Researcher: The target is the ribonuclease P protein component from Eubacteriales: MAKTFSLKKANRLRKNRDFQIVYHRGRSQGSPLMALIARKSRYGYRVGFTCGKKVGNSVTRNRARRLMKENFRLMQGRIVGNWDMVFVGRAPIRDADFKAVGQSMEKLLLKAGIFK

The starting nanobody, numbered sequentially, is: QVQLAESGGGLVQAGGSLRLSCAASGRTSSLYFMGWFRQAPGKERDFVAGINLLIDKTYYADSVKGRFTITRDNYKNTLYLQMDSLKPEDTAVYYCKGPEMLPGGSGTRHVWGQGTLVTVSS

A model of the two together, with the target as the first chain:
């Protein structure tokens, strides 16, 4: 059960090089709470979570990142194909709860063709 | 739509410095990243340096770390590349790139400038 929902190291973007490649080569999907930038990859999927400075102080930004990470962790089984993805929290995310973040995330992943 | 225009290229001796500018115009609020790329004759375009405009985080290729610095003037919508300790292998056409989010928040248009030539003599 715990392993089915874990977001493993292999599924995280960690290197600055990988982030900048997603930003300059990827395609974006935007919503009020967050943006998704994604590109096709060769093997599996990797995800990163970041926040813009307008979201708030470090405590507020860390909460927003956790909400995005926890929602993605629970829905990652629905991914179709191989993708590098970055979610960027936008200012309104500071006032969003877990459910609102998840609904926004699901919609972006559907629009990007990452969920079927 | 966004347009990008580079300037500041030229001839400089090895060890010298040069500052490139990339002026963005049009729908500039839709840009989420800006970057510098370079292409030497017969080679592919290589990433040099860039900035995520949503979080103000900069990125550098290993070959230029410590020598090149990216900065920007948000009022003028201009990205700068300060190039110090230039080497002959830095000789290339330098391009500015800015992926923009399409209206409605769905999709990206990848925009390139026309390039500016940097020649570093030994």
């Amino acid at each position: 059960m715990a392993k089915t929902f874990s977001l493993k190291k292999a599924n995280r973007l960690r290197k600055n090089r990988d982030f900048q490649i997603v930003y300059h080569r990827g395609r974006s999907q935007g919503s009020p709470l967050m943006a998704l930038i994604a590109r096709k990859s060769r093997y599996g999927y990797r995800v990163g979570f970041t926040c813009g400075k307008k979201v708030g102080n470090s405590v507020t930004r860390n909460r927003a990142r956790r909400l995005m990470k926890e929602n993605f962790r629970l829905m990652q089984g629905r991914i179709v194909g191989n993708w590098d993805m970055v979610f960027v929290g936008r200012a309104p995310i500071r006032d969003a709860d877990f459910k609102a973040v998840g609904q926004s995330m699901e919609k972006l992943l559907l629009k990007a063709g990452i969920f079927k | 739509q966004v347009q990008l225009a580079e300037s500041g290229g030229g001839l400089v001796q090895a060890g010298g410095s040069l500052r490139l500018s990339c002026a963005a115009s049009g729908r500039t609020s839709s840009l989420y990243f800006m970057g510098w790329f370079r292409q030497a004759p017969g080679k592919e375009r290589d990433f040099v340096a860039g900035i995520n405009l949503l979080i103000d985080k900069t990125y550098y290729a290993d070959s230029v770390k410590g020598r090149f610095t990216i900065t920007r003037d948000n009022y003028k919508n201009t990205l700068y590349l300060q190039m110090d300790s230039l080497k002959p292998e830095d000789t290339a056409v330098y391009y500015c790139k800015g992926p923009e989010m399409l209206p409605g928040g769905s999709g990206t248009r990848h925009v390139w400038g026309q390039g500016t030539l940097v020649t570093v003599s030994s």

All structures and outcomes here are model predictions, untested by experiment.

What does H110F do in the binder's CDR3?

Modeller: It ranks higher and becomes the current lead. His110 hydrogen-bonds to the target backbone at His24 and Gly26. Phe110 gives up those bonds but keeps the contact with target Arg25 and adds Arg27, so an aromatic face against arginines seems to be worth more here.

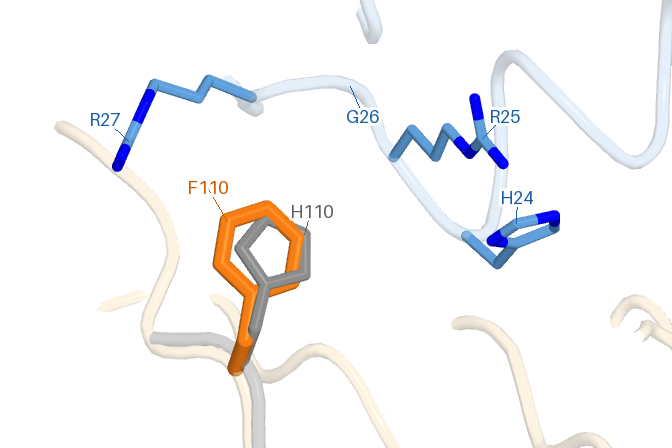
H110F near target His24, Arg25, Gly26 and Arg27, with the old side chain gray, the new one orange and target residues blue. Each close-up shows one of several predicted models, with close polar atoms joined by dashes; the text counts only contacts that most of the models share.

Researcher: And L54I+F110V, in CDR2 and CDR3?

Modeller: That variant is inferior by the score. Ile54 meets target Val88 as leucine does, but Val110 loses both arginines. Valine's short reach is the likelier cause.

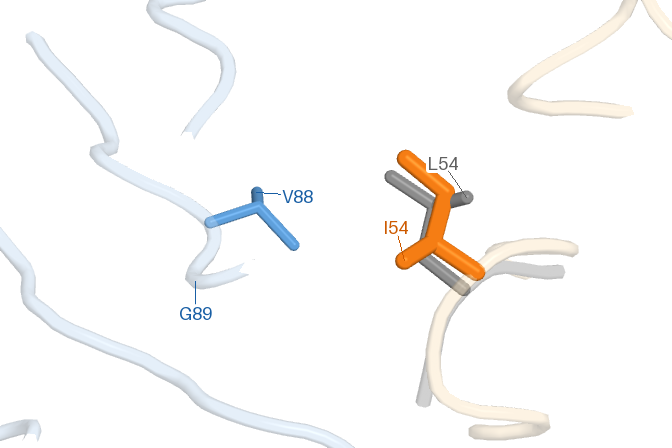
L54I beside target Val88 and Gly89.

Researcher: What about Y32L+G105D+F110W, which includes a CDR1 mutation?

Modeller: It ranks far lower, with no reliable placement on the target. In the current lead, Tyr32 rests on target Ser28 and Ile37 and hydrogen-bonds to the Gly26 backbone, which leucine's side chain cannot do. Without a dependable structure, the three effects can't be separated.

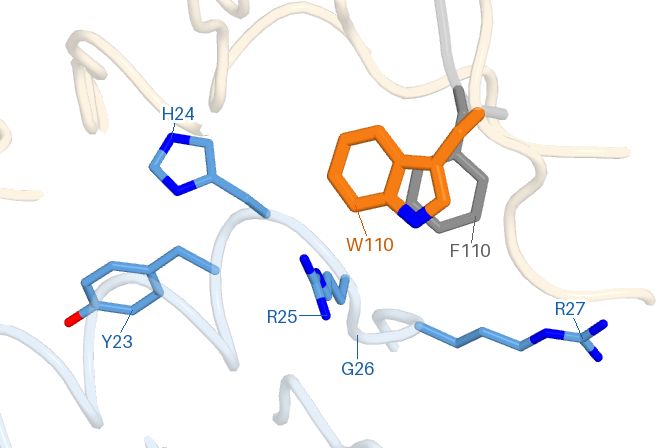
F110W beside the target stretch from Tyr23 to Arg27.

Researcher: How does F33W+M34L+N52M fare, across CDR1 and CDR2?

Modeller: It is expected to be a stronger binder, and all three mutations carry forward. Trp33 covers the same target helix residues as phenylalanine, Gln20, Tyr23 and His24, with a larger ring. Met52 lies against target Tyr23 without asparagine's hydrogen bond, while position 34 makes no lasting contact either way. Binder Asp56 also gains a salt bridge to target Lys53. More nonpolar cover for the helix may help, but no mutation earns the credit alone.

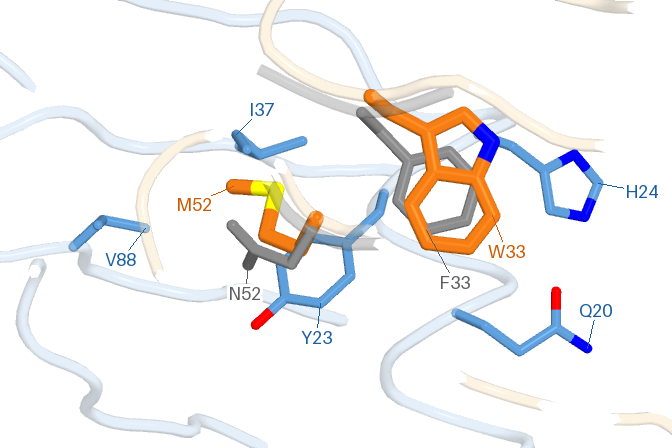
F33W and N52M with target Gln20, Tyr23, His24, Ile37 and Val88.

Researcher: What happens with P99A+G105D in CDR3?

Modeller: This pair is superior by the score and gives the new current lead. Ala99 gives up proline's contact with target His24 and only grazes Tyr23, while binder Phe110 picks up His24. Asp105 keeps the backbone hydrogen bond to target Gly30 and now packs there too, though the Asp56 salt bridge goes. A negative charge may suit this basic target, but either mutation could be responsible.

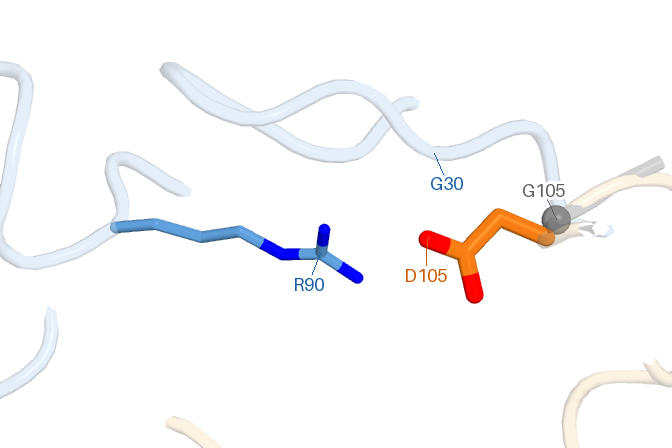
G105D near target Gly30 and Arg90.

Researcher: And S106R+G107Q+T108L, further along that loop?

Modeller: A much weaker binder is expected. Gly107 and Thr108 both hydrogen-bond to Ser28 on a target strand, and those bonds vanish, although Leu108 still touches Arg27. Arg106 trades serine's hydrogen bond to target Gln29 for packing and a bond to the target's Lys111 backbone. That apparently cannot replace the pairing along the strand.

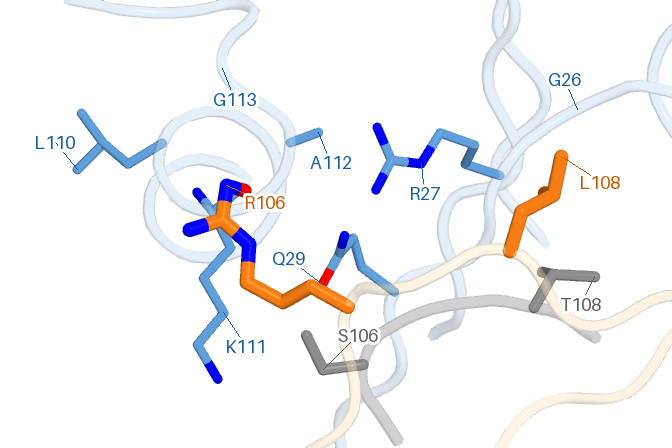
S106R and T108L with target Gly26, Arg27, Gln29 and Lys111.

Researcher: What does W33H do alone?

Modeller: It ranks far below the current lead. His33 keeps target Tyr23 and His24 but loses Gln20, despite new contacts from binder Tyr32 and Phe47. Phenylalanine and tryptophan both reach all three, suggesting that this helix surface needs a larger, less polar ring.

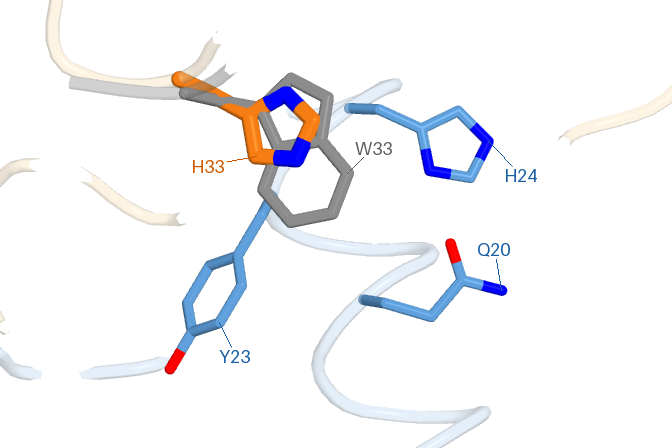
W33H against target Gln20, Tyr23 and His24.

Researcher: How about W33L+K97Y+G107Q?

Modeller: By the score, it is far inferior. Leu33 also misses target Gln20. In CDR3, Tyr97 leans on target His24 instead of bonding to its backbone as lysine does, Gln107 loses Ser28, and Phe110 leaves His24 and Arg25. The few contacts gained elsewhere, including a bond from binder Lys57 to target Asn16, seem not to compensate.

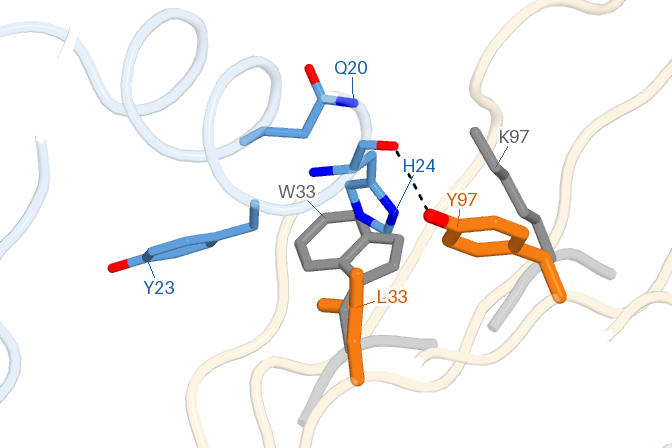
W33L and K97Y near target Gln20, Tyr23 and His24.

Researcher: Then I55L+Y59W+D105F, with two mutations in CDR2?

Modeller: This variant ranks much lower. Tyr59 spans Asn16, Phe19, Gln20 and Tyr23 on the target helix, whereas Trp59 keeps only Asn16 and Gln20. Leu55 holds target Thr50 and Cys51 but swaps Gly52 for Val88. Phe105 retains Gly30 and adds target Arg90. Losing the helix's aromatic residues plausibly outweighs that addition.

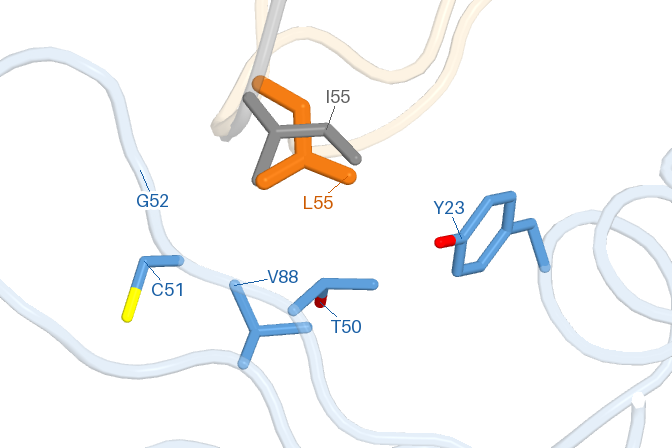
I55L among target Tyr23, Thr50, Cys51, Gly52 and Val88.

Researcher: What about Y32F+Y59W+G107R?

Modeller: It is expected to bind far more weakly, and its position on the target is uncertain. The mutations remove a hydroxyl near target Ser28, enlarge the ring facing the helix and put a long side chain on the strand-pairing glycine. Any of these could contribute.

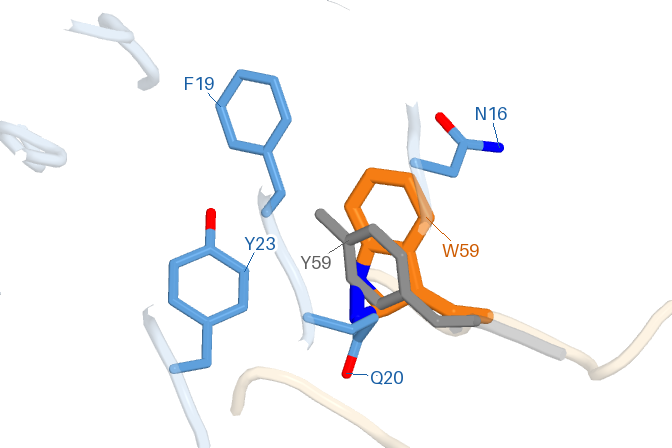
Y59W beside target Asn16, Phe19, Gln20 and Tyr23.

Researcher: And Y32N+I55F+S106V, one in each CDR?

Modeller: That ranks far lower too, without a trustworthy binding orientation. Asn32 lacks the ring that covers target Ile37, Phe55 might crowd Thr50 and Cys51, and Val106 has no hydroxyl for Gln29. These are chemical guesses only.

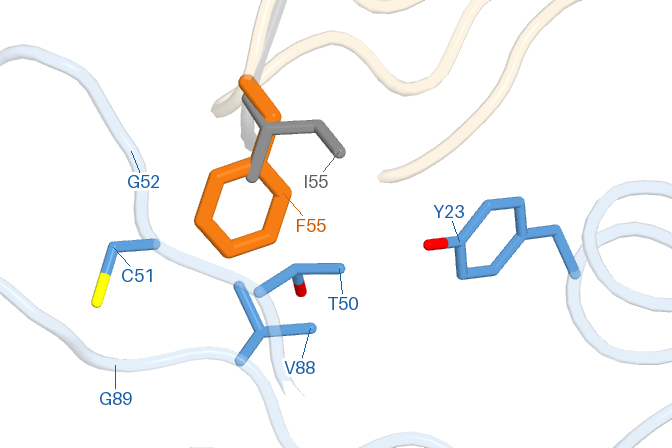
I55F, overlaid on the current lead's pose, near target Thr50, Cys51, Gly52 and Val88.

Researcher: What does I55K do by itself?

Modeller: The prediction is a weaker binder. Lys55 gains a hydrogen bond to target Thr50 but loses Cys51 and Gly52. Binder Leu54 leaves target Val88, and both it and Asp56 engage target Lys53. Compact hydrophobic packing appears more valuable here than these polar links.

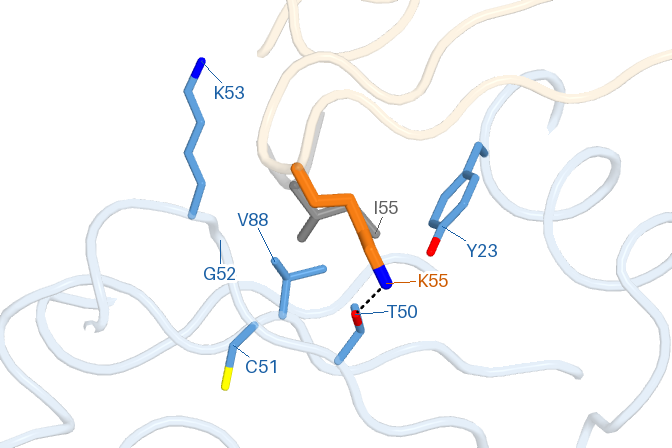
I55K with target Thr50, Cys51, Gly52, Lys53 and Val88.

Researcher: How does S106I+G107S compare?

Modeller: It is inferior by the score. The hydrogen bonds to target Gln29 and Ser28 go, and both new residues merely brush Ser28. Glycine may allow a close backbone approach that even serine hinders, though the isoleucine could share the blame.

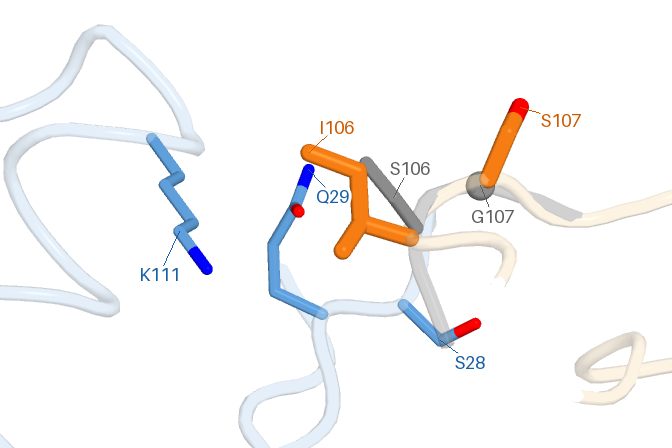
S106I and G107S beside target Ser28, Gln29 and Lys111.

Researcher: And Y32S+W33G+G107L?

Modeller: It ranks far lower, and no convincing complex emerges. Stripping both CDR1 rings would presumably uncover the target helix and Ile37, while leucine adds bulk where the binder backbone meets target Ser28.

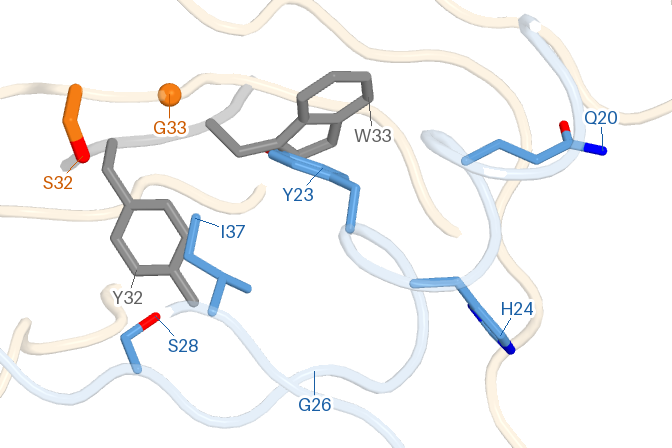
Y32S and W33G with target Gln20, Tyr23, His24, Ser28 and Ile37.

Researcher: What comes of L54M+T108D?

Modeller: The expectation is much weaker binding. Met54 extends from target Val88 to Ala35 and Arg90, but Asp108 loses threonine's hold on Arg27 and Ser28, and neighbouring Gly107 loses a bond to Ser28. Threonine's fit seems to matter more than an opposite charge near the arginine.

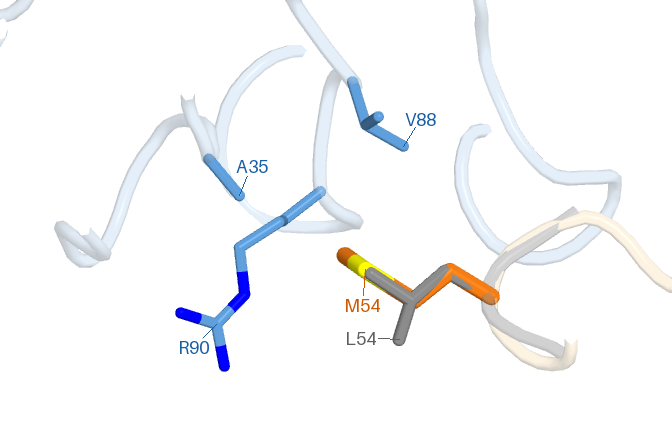
L54M with target Ala35, Val88 and Arg90.

Researcher: How about W33L+Y59W+D105N?

Modeller: The score puts it far below the current lead. Asn105 preserves aspartate's contacts with target Gly30. Leu33 again loses target Gln20, and Trp59 this time loses Asn16 and Phe19. Thinner coverage of the helix is the likely cost, though the lost charge could matter too.

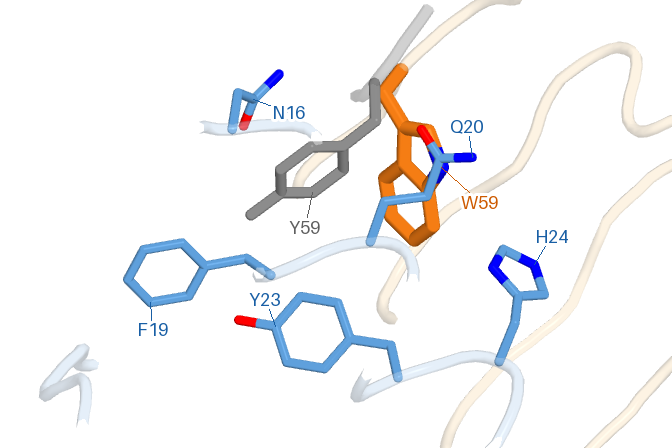
Y59W with target Asn16, Phe19, Gln20, Tyr23 and His24.

Researcher: And Y32L+K97H+G107N?

Modeller: It ranks much lower. Leu32 loses target Ile37 and only skims Ser28. His97 touches target His24 without lysine's backbone bond, Asn107 forfeits the Ser28 bonds, and Phe110 slips off His24. The grip appears to loosen on helix and strand together.

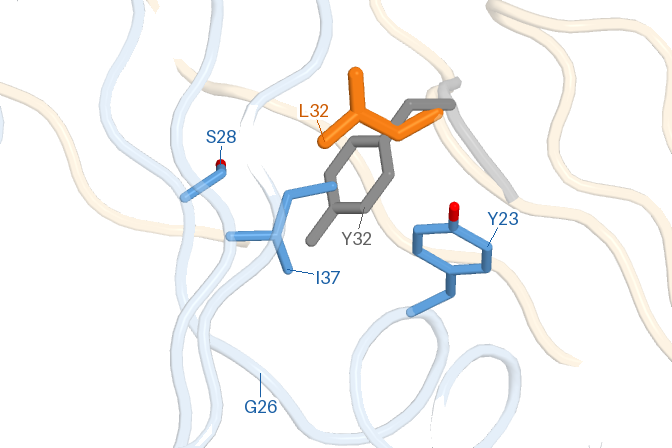
Y32L near target Tyr23, Gly26, Ser28 and Ile37.

Researcher: Which design is best overall?

Modeller: The one carrying F33W+M34L+N52M+P99A+G105D+H110F. It ranks far higher than the start, and its predicted interface is confident. Its sequence is: QVQLAESGGGLVQAGGSLRLSCAASGRTSSLYWLGWFRQAPGKERDFVAGIMLLIDKTYYADSVKGRFTITRDNYKNTLYLQMDSLKPEDTAVYYCKGAEMLPGDSGTRFVWGQGTLVTVSS

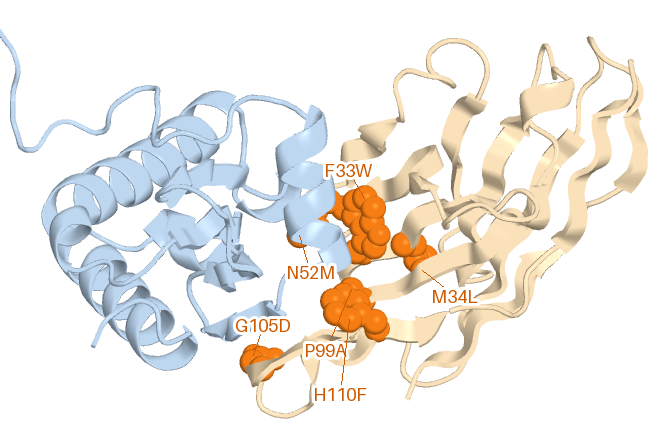
The final complex, with the target pale blue, the binder pale orange and side chains that differ from the start as orange spheres.

Researcher: So what does this target want from a binder?

Modeller: The predictions favor aromatic and nonpolar cover for the target helix from Asn16 to Arg25. Binder Trp33 and Tyr59 supply much of it, helped by Met52 and the framework's Phe37 and Phe47, while Lys97 bonds to the target's His24 backbone and Phe110 covers His24 and Arg25.

Along the target strand from Arg27 to Gly30, they favor close hydrogen bonding through binder Asp105, Ser106, Gly107 and Thr108, with Tyr32 across target Ser28 and Ile37. Binder Leu54 and Ile55 suit the patch around target Val88, Thr50 and Cys51 as aliphatic residues.

The clearest things to avoid are histidine at binder position 33 and lysine at 55, each tried alone. Every variant replacing Tyr32, Tyr59, Lys97, Ser106, Gly107 or Thr108 also ranks lower, though always with other mutations present, so the predictions favor keeping those residues without establishing that each is essential.